Sequence changes in a nanobody against a tubulin prefoldin subunit

The target is a subunit of tubulin prefoldin from Kickxellaceae.

Target sequence: MADDGGAAQQTISIEDLPLAQLQNIKSQLEAEINELTGAFTQIKQAQAAFRECKRCIDALTPESQDKTVMVPLSNSLYVPGKIANVDSVVVDIGTGYYVEKSKKDAGAYYDRKIDYVQDNAKRIQETVEKKQASYCGLLEVMQHKISQQQQQQQQQQQHRAGTTPAASAA

Starting nanobody, numbered sequentially: QLQLVESGGGLVQAGGSLRLSCTASGSVANMGWFRQGPGKEREFVAVIFLLFDSIYYVDSVKGRFTISRDNAKNTLYLQMNSLKSEDTAVYYCAANISSPFSPWYWGKGTRVTVSS

Predicted starting complex, target first:
């Protein structure tokens, strides 16, 4: 027998938590997963928008010079316009700033944005999957806890007929 | 509104196999199986989260039960192998429509009896 066995801390299993606390943990996991799912959707929408911008840049060729495009003055009113310079674009880089870039530089910009948001989407997916696994594990713990409490109540009713419960030594 | 129709239940000998199916009448966000044994509360068995096709099983069925889905038929399957008497229950298909955490909709259930 090892002489070191008396120093261990008592650990508290998730199965020892009250059902009310387990229900609160379940609700928190539900809220977190829902929030992350919304964030994932918005990131994928932004990625699709960046890919569309990249496609538009790639479609801008010398043959686009002087092509007629419809320029909106409002939601319902347009004027015809023409593409005057096919070699550069104006990019909204955020925070209210617009920057003129060559086709090459704009393409590279959108490629970097696409890659950046893909990395974020991957991290969110991994986090959601871990939280979903925890949620299902919590459901299993709650099911087992209910069964254990019912079984213990039946056993305690049977034992109370014969004896007074002994005080716990621990 | 959402309707879930289970089938495939029956009587089977211990160690045998059975395949359950569930067809949903509309779009779902998650689908799964719950069961209720005699005198017991309804309990979780398996779920698939459709956003990333993540699958989770309760430990007591892991390795014996397999969940799968036919998207063209909007149908969820539960393949149950190495059945035990403890698996005797009414099996309910369940689904959420719009969010992983909206209320679960339930089918009427299909009975599985495992005889010794």

All structures and binding effects here are computed predictions, and experiments might tell a different story.

1. Problem: What does Phe52Tyr do to the starting nanobody, the first incumbent? Solution: Predicted affinity is lower, so the change is dropped. It adds a hydroxyl to the aromatic ring, but neither design can be placed reliably on the target, so contacts offer no explanation.

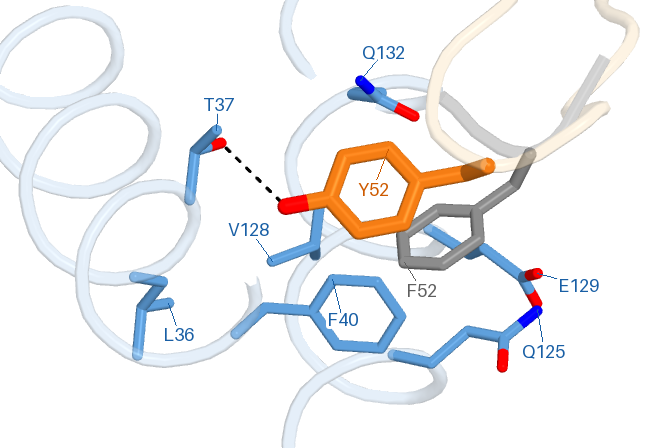
Phe52Tyr near target Thr37, Phe40, Gln125 and Val128, with the old side chain gray, the new one orange and target residues blue. Each close-up shows one of several predicted models, with close polar atoms joined by dashes; only those that persist from model to model count as bonds in the text.

2. Problem: How does Phe49Gln with Phe101Ile compare with the start? Solution: The modelled interaction gets weaker, and the start remains the incumbent. The binder exchanges aromatic rings for a polar amide and a branched aliphatic group. Its position is still uncertain, and neither change can be singled out.

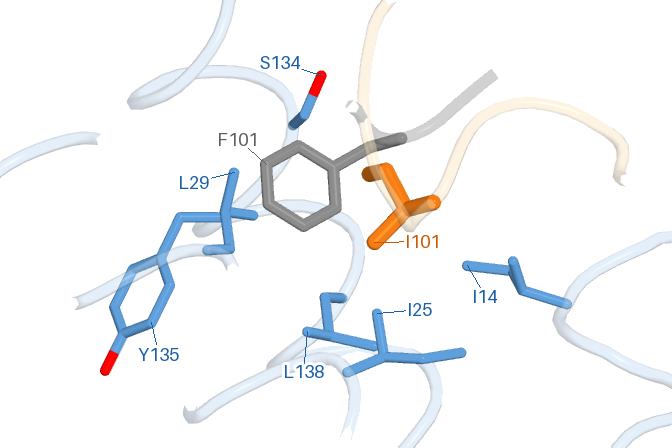
Phe101Ile near target Ile25, Leu29, Tyr135 and Leu138, with the old binder overlaid on the new pose.

3. Problem: What follows from Leu51Ile and Ser99Gly? Solution: The pair is expected to reduce affinity and is not kept. One change moves a side-chain branch and the other frees the backbone, but without a dependable pose the cause is unclear.

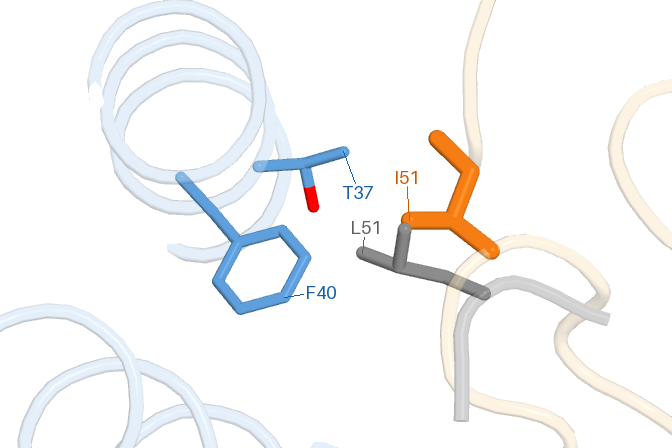
Leu51Ile beside target Thr37 and Phe40.

4. Problem: How do Leu51Asn, Ser54Thr and Ser99Leu fare together? Solution: Predicted affinity is higher, and this mutant becomes the incumbent. The binder now takes a credible position on the target's helices. Its Asn51 rests against target Thr37, its Thr54 packs against target Glu129 and hydrogen-bonds to Gln132, and its Leu99 grazes target Asn34. Threonine may suit its site by offering both a methyl and a hydroxyl, though the gain belongs to the changes as a group.

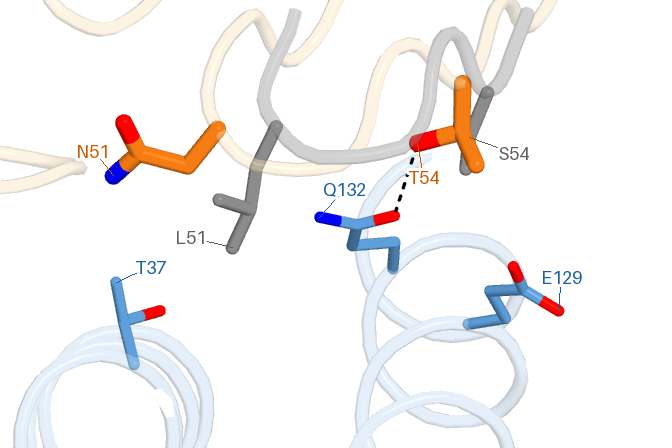
Ser54Thr and Leu51Asn with target Thr37, Glu129 and Gln132.

5. Problem: What is the effect of Leu99Gly alone? Solution: The modelled interaction gets much weaker, so leucine stays. Binder Leu99 only brushes target Asn34, yet the mutant has no reliable pose. That contact hardly explains the loss; glycine may instead alter the shape of this version of the CDR3 loop.

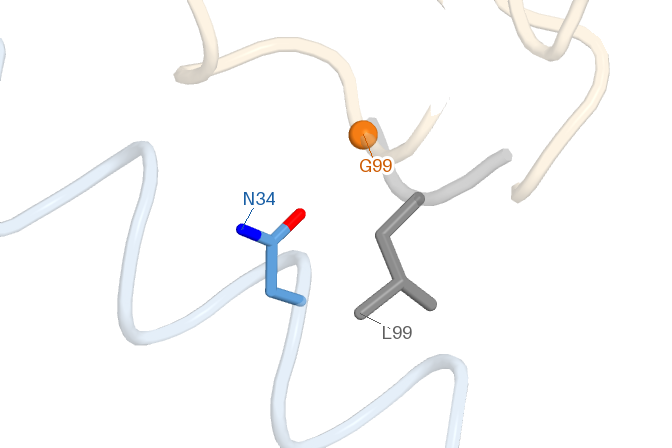
Leu99Gly near target Asn34, with the mutant overlaid on the earlier pose.

6. Problem: What happens with Tyr56Leu, Phe101Ser and Trp104Thr? Solution: Predicted affinity is far lower, and the incumbent stands. In it, binder Tyr56 hydrogen-bonds to the backbone of target Glu129 and lies against Gln132, Ala133 and Cys136. Binder Phe101 covers target Glu30, Ile33 and Tyr135, while binder Trp104 just reaches that tyrosine. Removing so much aromatic surface plausibly explains why the mutant cannot be placed confidently, but each change's share is unknown.

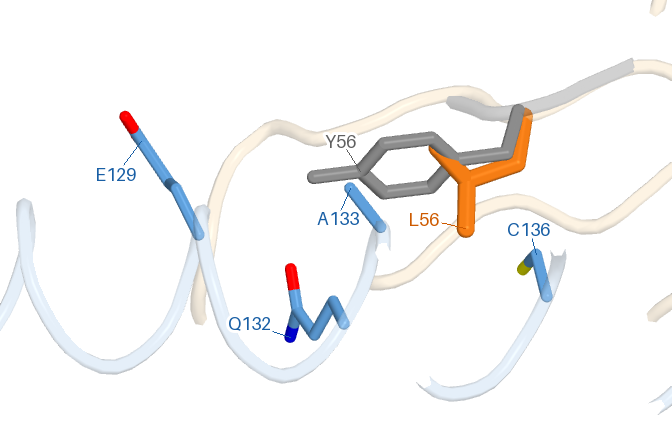
Tyr56Leu with target Glu129, Gln132, Ala133 and Cys136, overlaid on the earlier pose.

7. Problem: How does the binder respond to Phe52Thr and Leu99Met? Solution: These changes are expected to reduce affinity sharply and are discarded. Binder Phe52 sits among target Thr37, Phe40, Gln125 and Val128, whereas binder Leu99 skims target Asn34. The mutant has no trustworthy pose. Threonine is probably too small and polar for the largely hydrophobic site, although methionine may contribute to the loss.

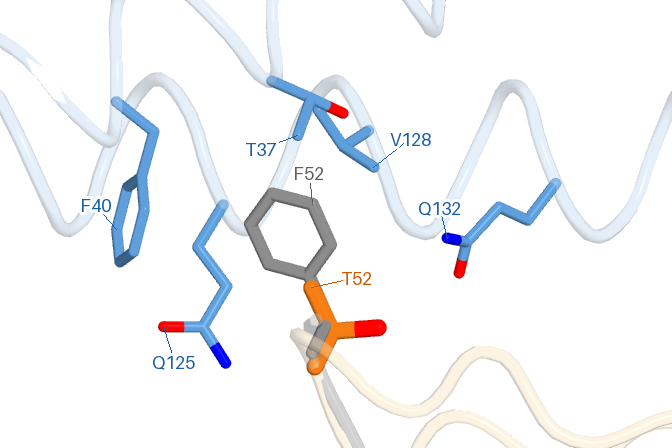
Phe52Thr among target Thr37, Phe40, Gln125 and Val128, overlaid on the earlier pose.

8. Problem: What does Pro100Gly do? Solution: The modelled interaction gets stronger, giving a new incumbent. Binder Pro100 packs against target Asn34, while its replacement only brushes Glu30 and Asn34. Elsewhere, binder Leu99 gains packing against target Glu30 and Tyr135, and binder Phe52 gains a backbone hydrogen bond to target Gln125. Removing the rigid proline ring probably lets the loop resettle.

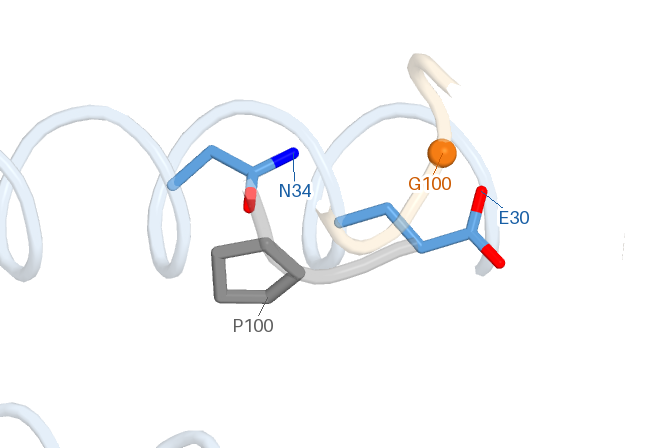
Pro100Gly near target Glu30 and Asn34, with the old binder overlaid on the new pose.

9. Problem: What comes of Phe49Trp with Gly100Ser? Solution: Predicted affinity is much lower, and neither change is kept. Binder Phe49 lies against target Gln132 and Cys136, and binder Gly100 lightly meets target Glu30 and Asn34; the mutant's placement is uncertain. Tryptophan may be too bulky, or serine may restrict the loop.

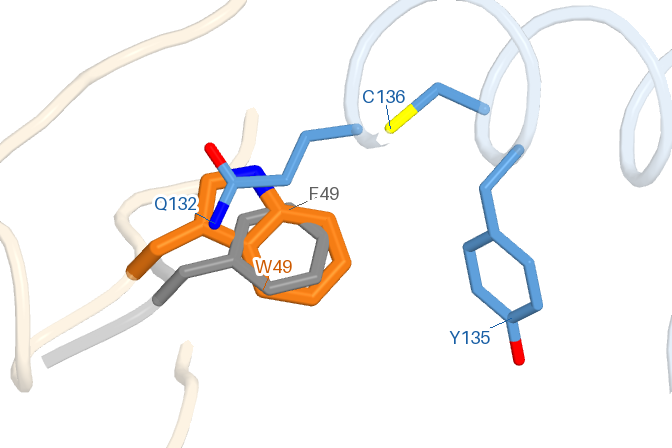
Phe49Trp beside target Gln132, Tyr135 and Cys136.

10. Problem: How does Leu99Ser compare with the incumbent? Solution: It is expected to reduce affinity, so Leu99 remains. The binder's leucine now covers target Glu30, Ile33 and Tyr135, with a backbone hydrogen bond to Asn34. Serine hydrogen-bonds to target Asn34 and touches Thr37 but leaves that patch. New contacts elsewhere, including binder Phe101 with target Glu30, apparently do not repay the lost hydrophobic packing.

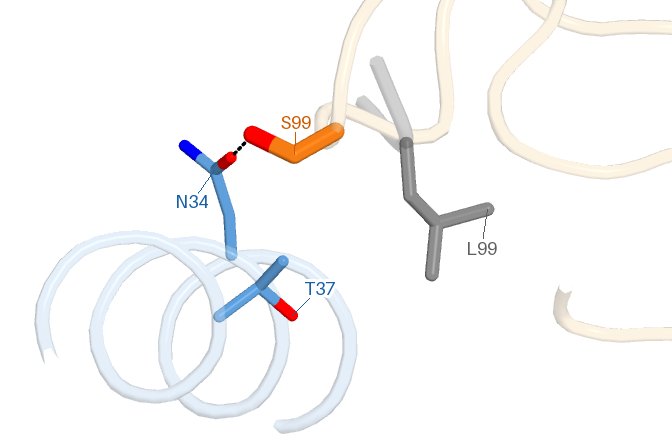
Leu99Ser with target Asn34 and Thr37, the old binder overlaid on the new pose.

11. Problem: What results from Asn51Asp, Leu99Gly and Gly100Ser? Solution: The modelled interaction gets weaker, and the incumbent holds. Binder Asp51 meets target Thr37 as asparagine does, but binder Gly99 and Ser100 merely graze target Asn34. The leucine's packing disappears, as does the backbone hydrogen bond from binder Phe52 to target Gln125. These losses may outweigh gains such as binder Glu43 meeting target Gln143.

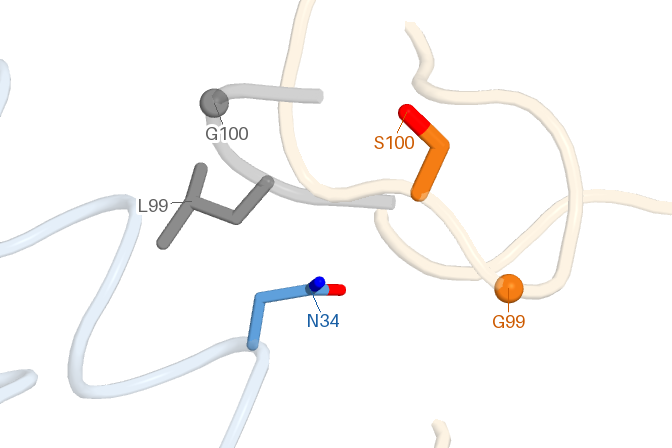
Leu99Gly and Gly100Ser near target Asn34, with the old binder overlaid on the new pose.

12. Problem: What do Ser98Ile and Leu99Arg do together? Solution: Predicted affinity is far lower, so both are dropped. Binder Ser98 has only a glancing contact with target Asn34, while binder Leu99 occupies the patch around target Ile33. The mutant lacks a reliable pose. A charge on that partly hydrophobic surface, or extra bulk at binder position 98, could be responsible.

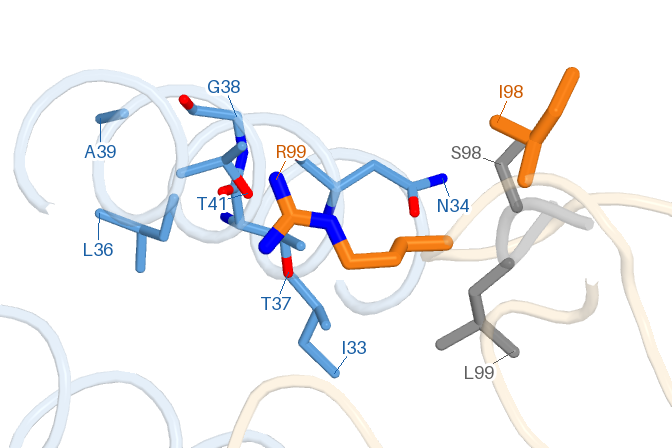
Leu99Arg and Ser98Ile near target Ile33, Asn34 and Thr37, overlaid on the earlier pose.

13. Problem: How does Leu99Gly fare alongside Phe101Leu? Solution: Predicted affinity is about the same, and the incumbent is retained. Binder Gly99 only skims target Asn34 and Thr37. However, where binder Phe101 rests on target Asn34, Leu101 takes over target Glu30, Ile33 and Tyr135. This suggests that either loop position can supply the hydrophobic cover.

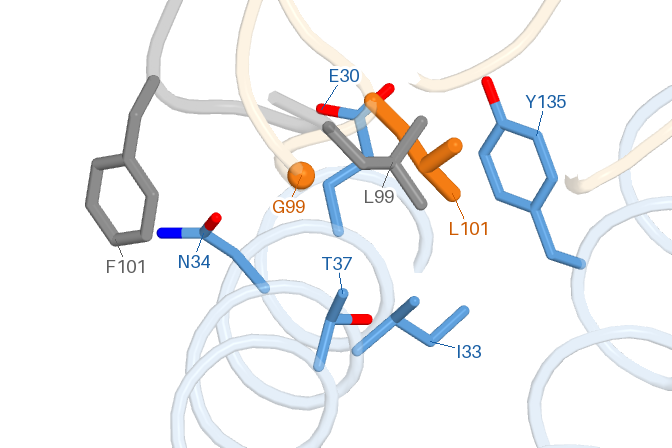
Leu99Gly and Phe101Leu with target Glu30, Ile33, Asn34 and Tyr135, the old binder overlaid on the new pose.

14. Problem: What is the effect of Pro103Ser? Solution: The modelled interaction gets weaker, and the change is set aside. Neither residue touches the target steadily, so the effect is probably indirect, through loop shape. Binder Phe52 loses its backbone hydrogen bond to target Gln125, and binder Phe101 loses its packing against target Asn34.

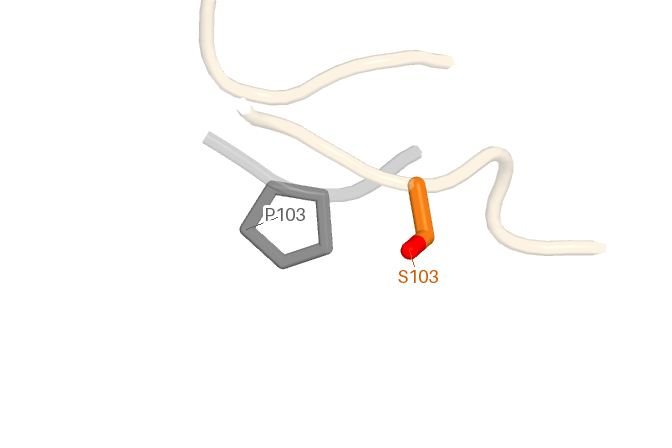
Pro103Ser, with no target residue near enough to draw.

15. Problem: What follows from Ser98Gly and Pro103Gly? Solution: The pair is expected to enhance affinity, and this mutant becomes the incumbent. Neither glycine holds a target contact, and binder position 98 gives up its light touch on target Asn34. Binder Phe101 replaces Leu99 on target Glu30, Ile33 and Tyr135. Binder Tyr56 gains a hydrogen bond to target Gln132, and binder Glu43 meets target Gln143. Glycine may permit a backbone shape that serine and proline disfavor, though neither change is tested alone.

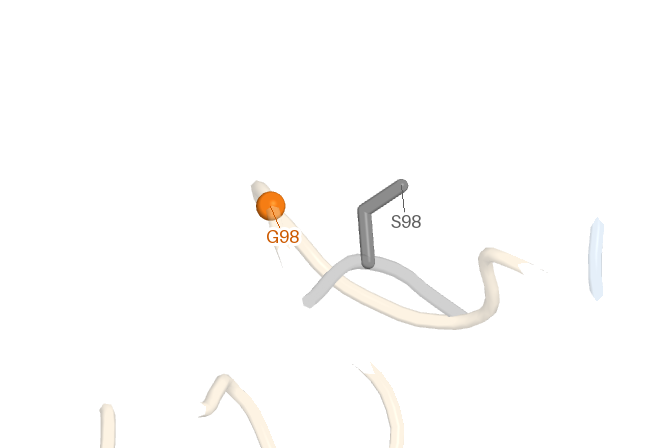
Ser98Gly, with the old binder overlaid on the new pose and no target residue near enough to draw.

16. Problem: How do Leu99Tyr and Phe101Tyr compare with the incumbent? Solution: The modelled interaction gets much weaker, and neither is adopted. Binder Leu99 lightly touches target Thr37, Gly38 and Thr41, whereas Tyr99 moves onto target Glu30, Ile33 and Asn34. Binder Tyr101 keeps none of the phenylalanine's steady contacts, including that with target Tyr135. Hydrogen bonds from binder Phe52 to target Gln125 and from binder Tyr56 to target Gln132 also vanish, suggesting that the larger, more polar side chains disturb the wider interface.

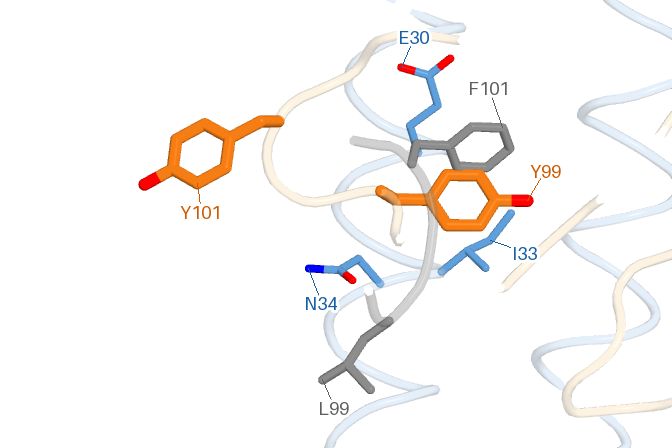
Leu99Tyr and Phe101Tyr with target Glu30, Ile33 and Asn34, the old binder overlaid on the new pose.

The best design is mutant 15, carrying Leu51Asn, Ser54Thr, Ser98Gly, Ser99Leu, Pro100Gly and Pro103Gly. Its predicted affinity is far higher than the start's, and its interface is modelled with moderate confidence.

Final sequence: QLQLVESGGGLVQAGGSLRLSCTASGSVANMGWFRQGPGKEREFVAVIFLNFDTIYYVDSVKGRFTISRDNAKNTLYLQMNSLKSEDTAVYYCAANIGLGFSGWYWGKGTRVTVSS

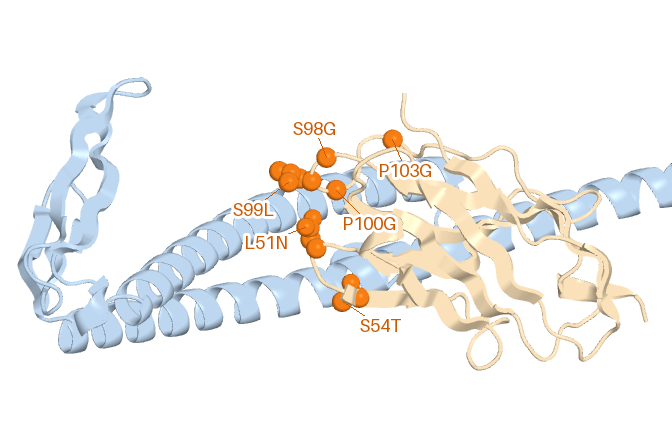
The final complex, with the target pale blue, the binder pale orange and side chains that differ from the start as orange spheres.

Against this target, the predictions favor aromatic packing supported by hydrogen bonds. Binder Phe52 fills the site around target Phe40 and Val128, while binder Phe49 and Tyr56 lie against target Gln132. Small polar residues, binder Asn51 and Thr54, fit alongside. Binder Phe34, Glu41, Glu43 and Phe44 extend the interface from target Cys136 to Gln150, although changes there are untested.

The predictions also favor hydrophobic cover for target Glu30, Ile33 and Tyr135, from binder Phe101 or a leucine at 99 or 101, helped by glycine at 100 and the glycine pair at 98 and 103. They disfavor shrinking binder Leu99 without a compensating change, and serine at 103. The combinations that fare worst strip aromatic rings from the binder's interface or include Trp49, Ile98 with Arg99, or tyrosines at both 99 and 101.